We start with a 94-residue helical minibinder, set against an RNA polymerase sigma-70 region 4 domain-containing protein from the FCB group of bacteria.

Target: MGKELTDTERAIIQQVILDRWNPLRLNKKIASHFGLTINQVRHIRSKSAFQTEYKRQLAIYQQGCSH

Starting design: SSRELMRRVDEAAERLERAYDNGDPDWEKYADRQLALMRRLIKRLGLEKYGDKHLAEIQAEANGISDPSERAVVFASELFSVGMRPVLAKALAQ

The two are predicted to dock like this:
């Protein structure tokens, strides 16, 4: 009932986390890697389910980088 | 701490992305702030040497960019991405 994200969208979350510090090129790199348009990437990233899961995963990775 | 500094870098990146996408005339100030924070984090984590190793790849990403501020952000971002890849790969595997 609560599953909103496709496998591709979950993979996009991981790629955003990897490339998030290059924000001027982020959507372009994601679009190229996944065969999407930049607008499709913007739409996916704007979804509430995407943002909720992204923030959850990002917090984990921020903690893992505290060495 | 490195975790707090990384949080600041993440916040600065989000602010820069919003400013750039919205055509904010002050986007270069956001770019300058993110660049400064990324350089501090790169130094704290000892990642400077990856820039030398991967310079040609990083410069290829930057070579088509005429705006100096945009080029500087892209250069620092690629340097950091290359240097942090093993750490991020470990975190993403969980």
């Amino acid at each position: 009932m609560g599953k909103e994200l496709t496998d591709t969208e979950r993979a996009i979350i991981q790629q955003v986390i990897l490339d998030r510090w290059n924000p001027l090129r982020l959507n372009k790199k994601i679009a190229s890697h996944f065969g999407l348009t930049i607008n499709q990437v913007r739409h996916i990233r704007s979804k509430s389910a995407f943002q909720t899961e992204y923030k959850r995963q990002l917090a984990i990775y921020q903690q893992g980088c505290s060495h | 701490s490195s975790r707090e500094l990384m949080r600041r870098v993440d916040e600065a990146a989000e602010r820069l992305e919003r400013a750039y996408d919205n055509g904010d005339p002050d986007w270069e100030k956001y770019a300058d702030r993110q660049l400064a924070l990324m350089r501090r984090l790169i130094k704290r984590l000892g990642l400077e040497k990856y820039g030398d190793k991967h310079l040609a790849e990083i410069q290829a990403e930057a070579n088509g960019i005429s705006d100096p501020s945009e080029r500087a952000v892209v250069f620092a971002s690629e340097l950091f991405s290359v240097g942090m890849r093993p750490v991020l790969a470990k975190a993403l595997a969980q």

The binder lays helices 1, 2 and 4 around a target loop running from Trp21 to Arg25. Its Met6, Val9, Met38, Leu41 and Phe80 surround target Trp21, while its Asp10, Glu17 and Glu78 form salt bridges with target Arg20, Arg45 and Lys29. Every structure, and every gain, loss or tie, is computed rather than measured. Each variant is compared with the best design so far, which we call the parent.

## M6Q and M38Q

We begin with M6Q and M38Q. Both methionines pack against target Trp21, and Met6 also reaches target Gln62 and Cys65. Here's the takeaway: predicted binding deteriorates sharply. The variant has no reliable placement on the target. Polar amides probably make poor surroundings for the tryptophan ring, though we cannot separate the two mutations.

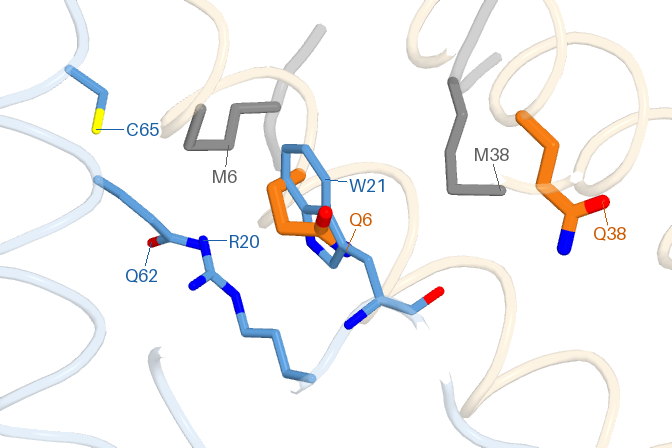
M6Q and M38Q laid onto the parent's pose near target Trp21, Gln62 and Cys65, with old side chains gray, new ones orange and target residues blue. In every panel, a dashed line is a polar contact in that particular model; the description keeps to bonds found in a majority of the models.

## E61I

E61I replaces a helix 3 glutamate that only grazes target Arg25. We flag a predicted affinity loss, and keep the parent. The modelled pose becomes uncertain, which so faint a contact does not explain.

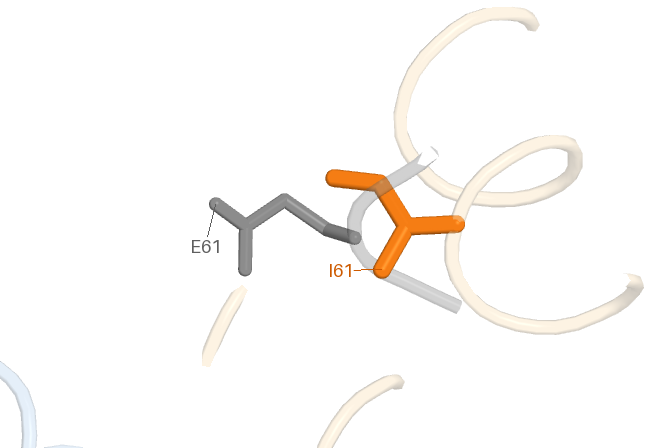
E61I laid onto the parent's pose, with no target residue close enough to draw.

## E17S and E78D

Binder Glu17 rests on target Pro23 and pairs with Arg45, while binder Glu78 hydrogen-bonds to target Asn22 and pairs with Lys29. Adding E17S and E78D is expected to make binding much weaker. No dependable pose emerges. Serine lacks the charge and aspartate has less reach, so both salt bridges may suffer.

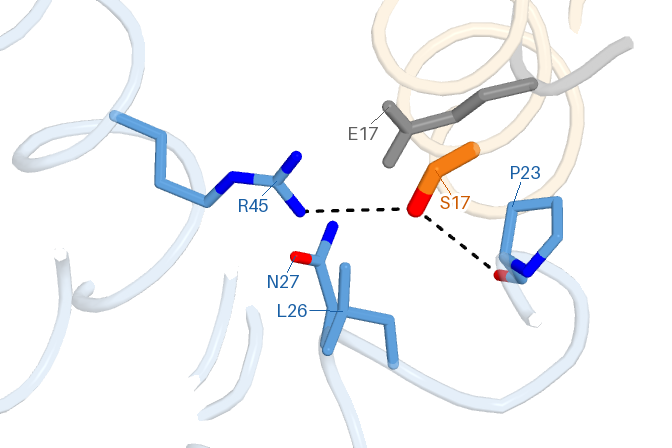
E17S beside target Pro23, Leu26, Asn27 and Arg45.

## L88Q

L88Q changes a helix 4 leucine that packs against target Leu18. This variant's predicted grip is tighter than before, and it becomes the parent. Gln88 keeps the Leu18 contact, adds target Tyr61 and hydrogen-bonds to the backbone of target Ile17. Glutamine probably suits this spot because it can both pack and satisfy a backbone polar group.

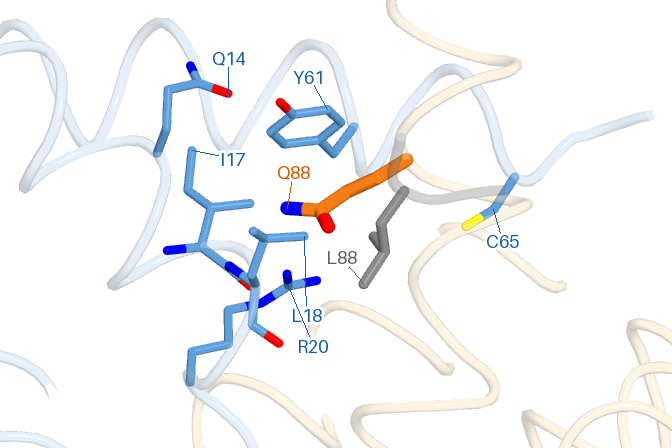
L88Q among target Ile17, Leu18 and Tyr61.

## A13Q and E78D

Now we pair A13Q with E78D. Binder Ala13 sits against target Trp21, and Glu78 holds target Asn22 and Lys29. This variant is predicted to bind far less tightly than the parent. Its placement is unresolved. Glutamine may crowd the target loop, or the shorter acid may miss its partners; neither mutation is tested alone.

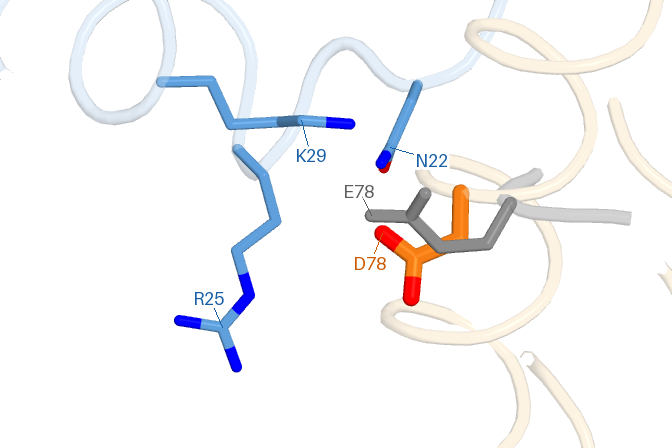
E78D laid onto the parent's pose near target Asn22, Arg25 and Lys29.

## M6H and R7G

M6H and R7G alter neighbors on helix 1. Met6 touches target Trp21, Gln62 and Cys65, while Arg7 brushes Gln62. The takeaway is that predicted binding deteriorates. His6 retains Trp21 and Cys65 but loses Gln62, and Gly7 makes no lasting contact. Histidine may fit less well than flexible, nonpolar methionine, and glycine can destabilize a helix.

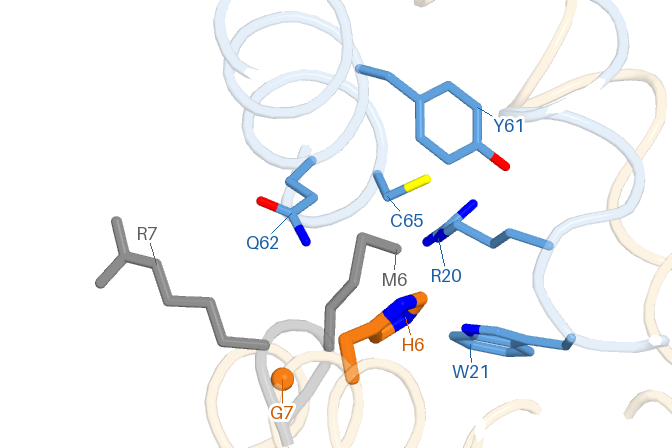
M6H and R7G near target Trp21, Gln62 and Cys65.

## V74A

V74A trims a helix 4 valine that leans on target Arg25. The flag here reads as no real change in predicted affinity, so the parent stays. Ala74 only skims target Asn22 and Arg25, and binder Gln88 loses its backbone hydrogen bond. The valine's packing apparently contributes little.

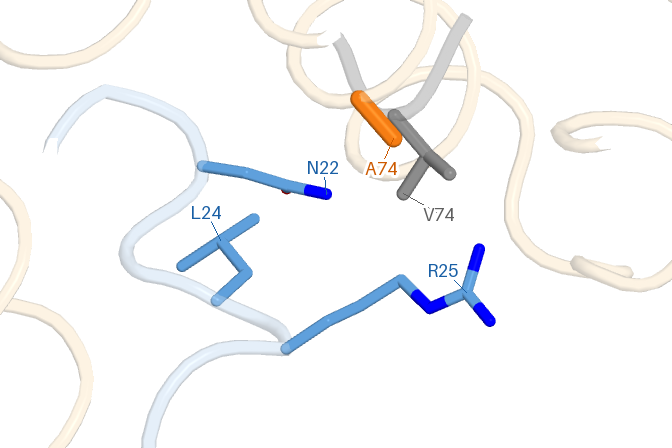
V74A beside target Asn22, Leu24 and Arg25.

## R3K and D10S

Binder Arg3 lies against target Gln62 and Gln63. Binder Asp10 forms a salt bridge with target Arg20 and hydrogen bonds with Trp21 and Gln62. Adding R3K and D10S should, by prediction, weaken binding greatly. The complex has no trustworthy pose. Lysine preserves a charge whereas serine removes one, so D10S is the likelier cause.

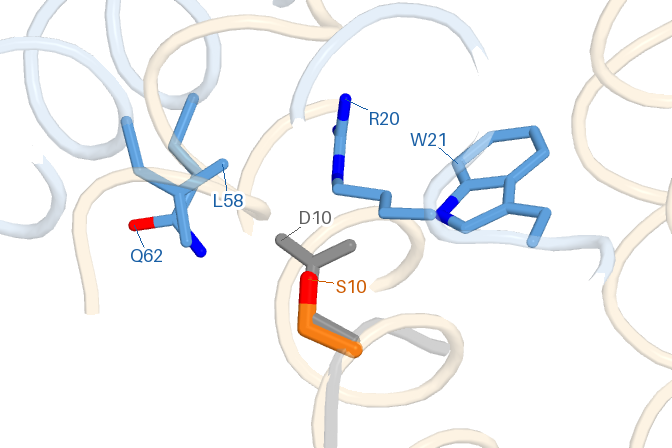
D10S laid onto the parent's pose near target Arg20, Trp21 and Gln62.

## Q34W and L55K

Next come Q34W and L55K. Gln34, on helix 2, hydrogen-bonds to the backbone of target Trp21 and touches Pro23; Leu55, on helix 3, has no regular target partner. The modelled grip is much tighter than before, and both mutations carry forward.

Trp34 trades the hydrogen bond for packing on target Trp21 and Pro23, and binder Gln88 now meets Trp21 too, while binder Val9 and Leu41 draw away from it. A broad aromatic face plausibly suits those two target rings. Lys55 stays off the interface, but we cannot exclude an indirect contribution.

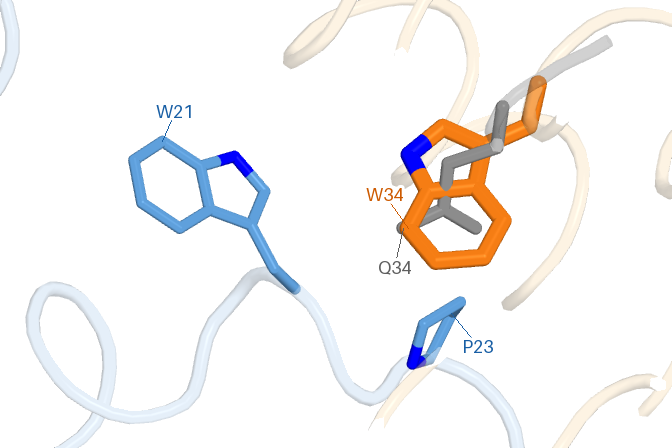
Q34W beside target Trp21 and Pro23.

## R7T and E17F

With R7T and E17F, we change an arginine that grazes target Gln62 and a glutamate that touches target Pro23 and Leu26 and pairs with Arg45. This variant is expected to bind much less tightly than the parent. Thr7 still grazes Gln62. Phe17 packs on target Pro23, Asn27 and Arg45, but that probably cannot replace the salt bridge.

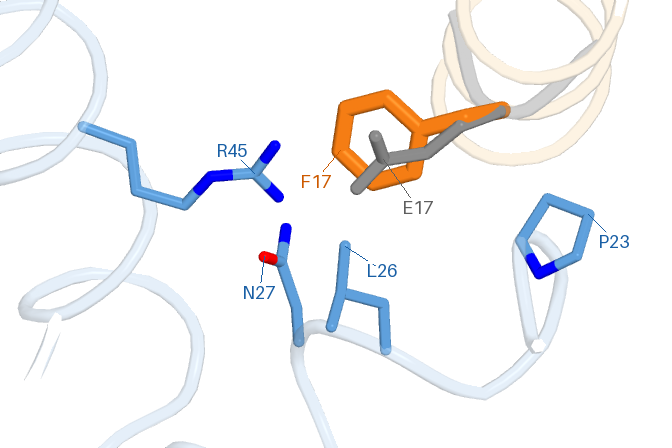
E17F among target Pro23, Leu26, Asn27 and Arg45.

## D10Q and M38V

D10Q changes the binder's link to target Arg20, Trp21 and Gln62, and M38V shortens a side chain lying on Trp21. Our takeaway is a steep fall in predicted binding. Gln10 hydrogen-bonds to Arg20 but loses the salt bridge and the other hydrogen bonds, and Val38 falls short of the target. Either lost charge or lost reach could be responsible.

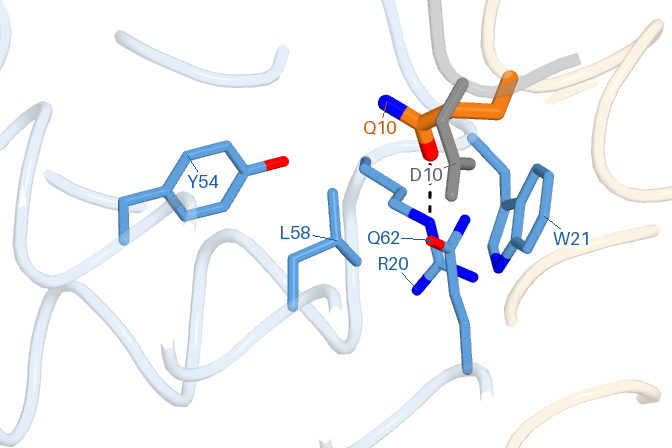
D10Q near target Arg20, Trp21, Leu58 and Gln62.

## R7K and D10V

R7K and D10V replace the arginine skimming target Gln62 and the aspartate bonded to target Arg20, Trp21 and Gln62. We flag a large predicted affinity loss. The pose shifts, Lys7 has no stable contact, and Val10 merely packs on Arg20 and Trp21. As with serine and glutamine at this position, the missing carboxylate is the likely problem.

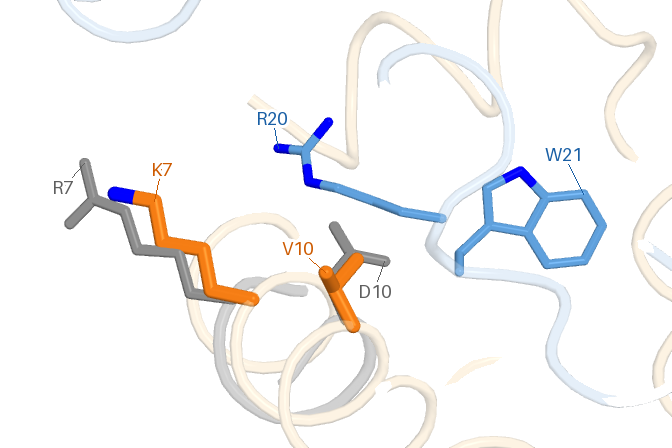
D10V and R7K near target Arg20 and Trp21, with the parent laid onto the variant's pose.

## A13V and S77F

Binder Ala13 now lightly touches target Arg20 and Pro23, and binder Ser77 sits against target Asn22. Adding A13V and S77F is predicted to make binding far weaker. Both new side chains reach target Trp21, yet binder Leu16 loses target Leu24 and binder Trp34 loses Pro23. The added bulk may push the loop out of its seat.

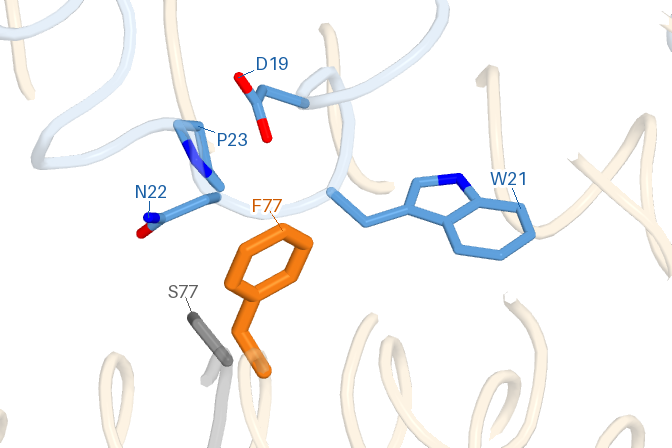
S77F beside target Trp21, Asn22 and Pro23.

## I65L and E78R

I65L changes a binder loop residue that brushes target Arg25, and E78R reverses the charge of a residue hydrogen-bonded to target Asn22. The computed grip is much looser than before. Leu65 behaves like the isoleucine, but Arg78 finds no steady partner. The lost hydrogen bond and a positive charge near target Lys29 are plausible causes.

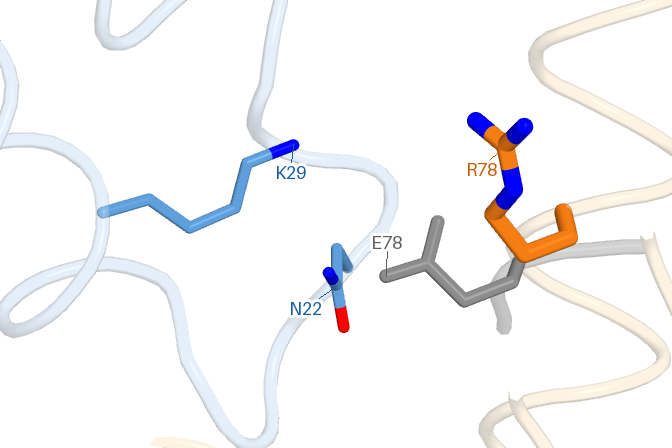
E78R near target Asn22 and Lys29.

## S77H and L92Y

S77H and L92Y enlarge two helix 4 residues, which touch target Asn22 and Tyr61 respectively. The prediction is that this variant binds far less tightly than the parent. Tyr92 keeps Tyr61, and His77 adds target Trp21, but binder Met6 and Trp27 lose target contacts. Like phenylalanine, histidine may be too large at position 77, though the tyrosine could also contribute.

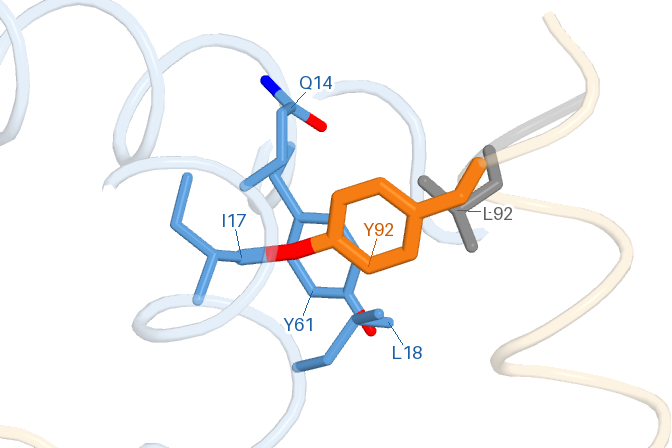
L92Y near target Gln14, Ile17, Leu18 and Tyr61.

## V9W and L45W

V9W and L45W put tryptophans where the binder only just reaches target Trp21 and Cys65. Here the takeaway is that predicted binding deteriorates greatly. Each ring packs on its target neighbor, but binder Asp10 loses its hydrogen bond to Trp21, and binder Met38 loses its packing there. The new bulk seems to displace useful contacts.

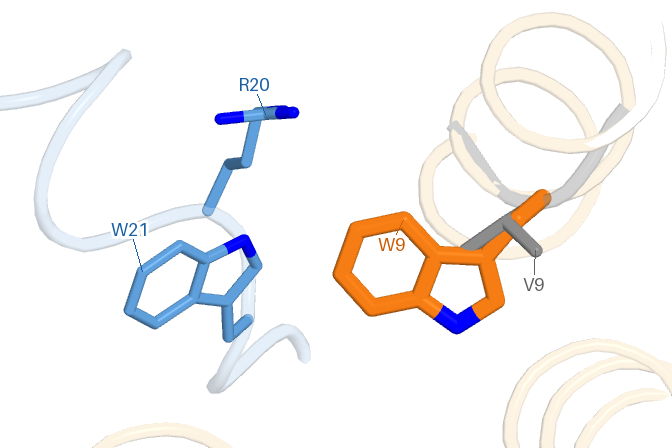
V9W beside target Arg20 and Trp21.

## Y20W and W27L

Y20W and W27L change two binder aromatics that both rest on target Leu24. The flag is for a predicted loss of affinity. Trp20 keeps its packing and gains a hydrogen bond to the Leu24 backbone, while Leu27 no longer reaches the target. The lost cover over Leu24 may outweigh the new bond.

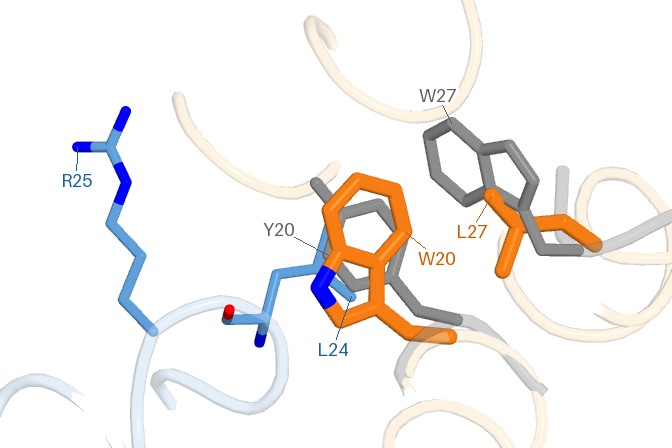
Y20W and W27L near target Leu24 and Arg25.

## P86A and A91Y

On helix 4, Pro86 makes no sustained target contact, and Ala91 touches target Tyr61. Adding P86A and A91Y is expected to make binding tighter, and this variant becomes the parent.

Tyr91 spreads across target Tyr61, Gly64 and Cys65, where glycine plausibly leaves room for a ring. Ala86 stays clear of the target, but removing proline may regularize the helix. Binder Arg85 gains a salt bridge to target Asp19 and binder Gln88 a hydrogen bond to target Arg20, although Met6 and Asp10 loosen their hold on target Trp21. Neither mutation can take sole credit.

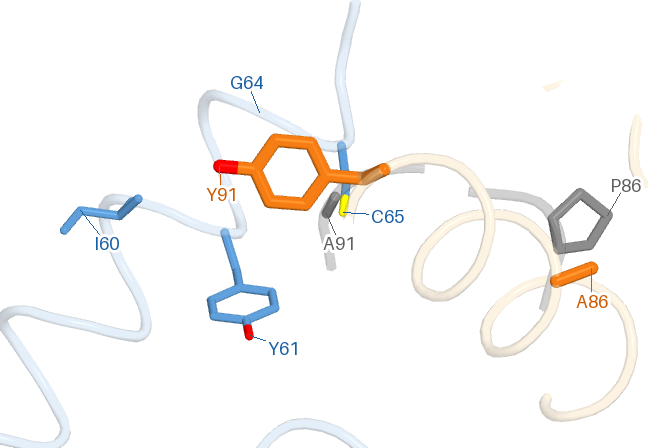
A91Y and P86A, with target Ile60, Tyr61, Gly64 and Cys65.

## M38D

M38D puts an acid in place of the methionine lying on target Trp21. Its predicted grip is looser than before, so the parent stands. Asp38 hardly reaches the ring, though binder Val9 and Leu41 regain contact with it. Together with the glutamine and valine variants, this suggests that position 38 needs both length and nonpolar character.

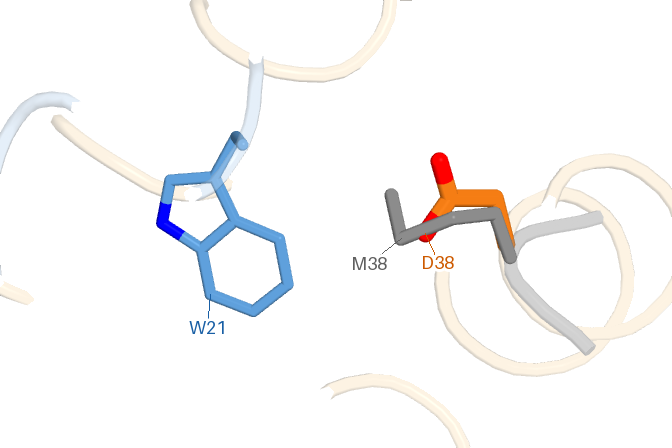
M38D beside target Trp21.

## What this target favors

The best design overall carries Q34W, L55K, P86A, L88Q and A91Y. It is predicted to bind far better than the start, with a confidently modelled interface.

Final design: SSRELMRRVDEAAERLERAYDNGDPDWEKYADRWLALMRRLIKRLGLEKYGDKHKAEIQAEANGISDPSERAVVFASELFSVGMRAVQAKYLAQ

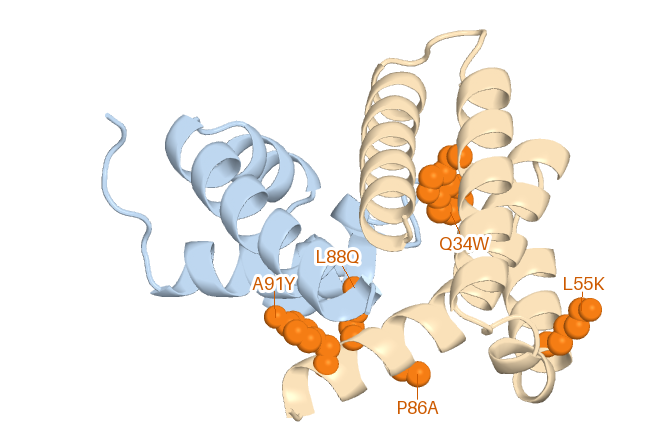
The final complex, with the target pale blue, the binder pale orange and the side chains that differ from the start as orange spheres.

The predictions favor a fitted, largely nonpolar seat for the target's loop. Binder Trp34 and Met38 pack on target Trp21, with Trp34 also covering Pro23, while binder Leu16, Tyr20 and Trp27 gather around target Leu24.

Around that seat, they favor acids on the binder: Asp10 facing target Arg20, Glu17 facing Arg45, and Glu78 facing Asn22 and Lys29. Toward the target's last helix, they favor methionine at binder position 6, a glutamine at 88 that can both pack and hydrogen-bond, and a tyrosine at 91. Position 74 tolerates alanine.

They disfavor removing those acids, shortening or reversing Glu78, putting short or polar residues at 38, and adding bulk at 9, 13 or 77. Most of these lessons rest on paired mutations, so the role of each position remains an inference. Still, the modelled pattern suggests that a larger side chain helps this binder only where the target leaves room for it.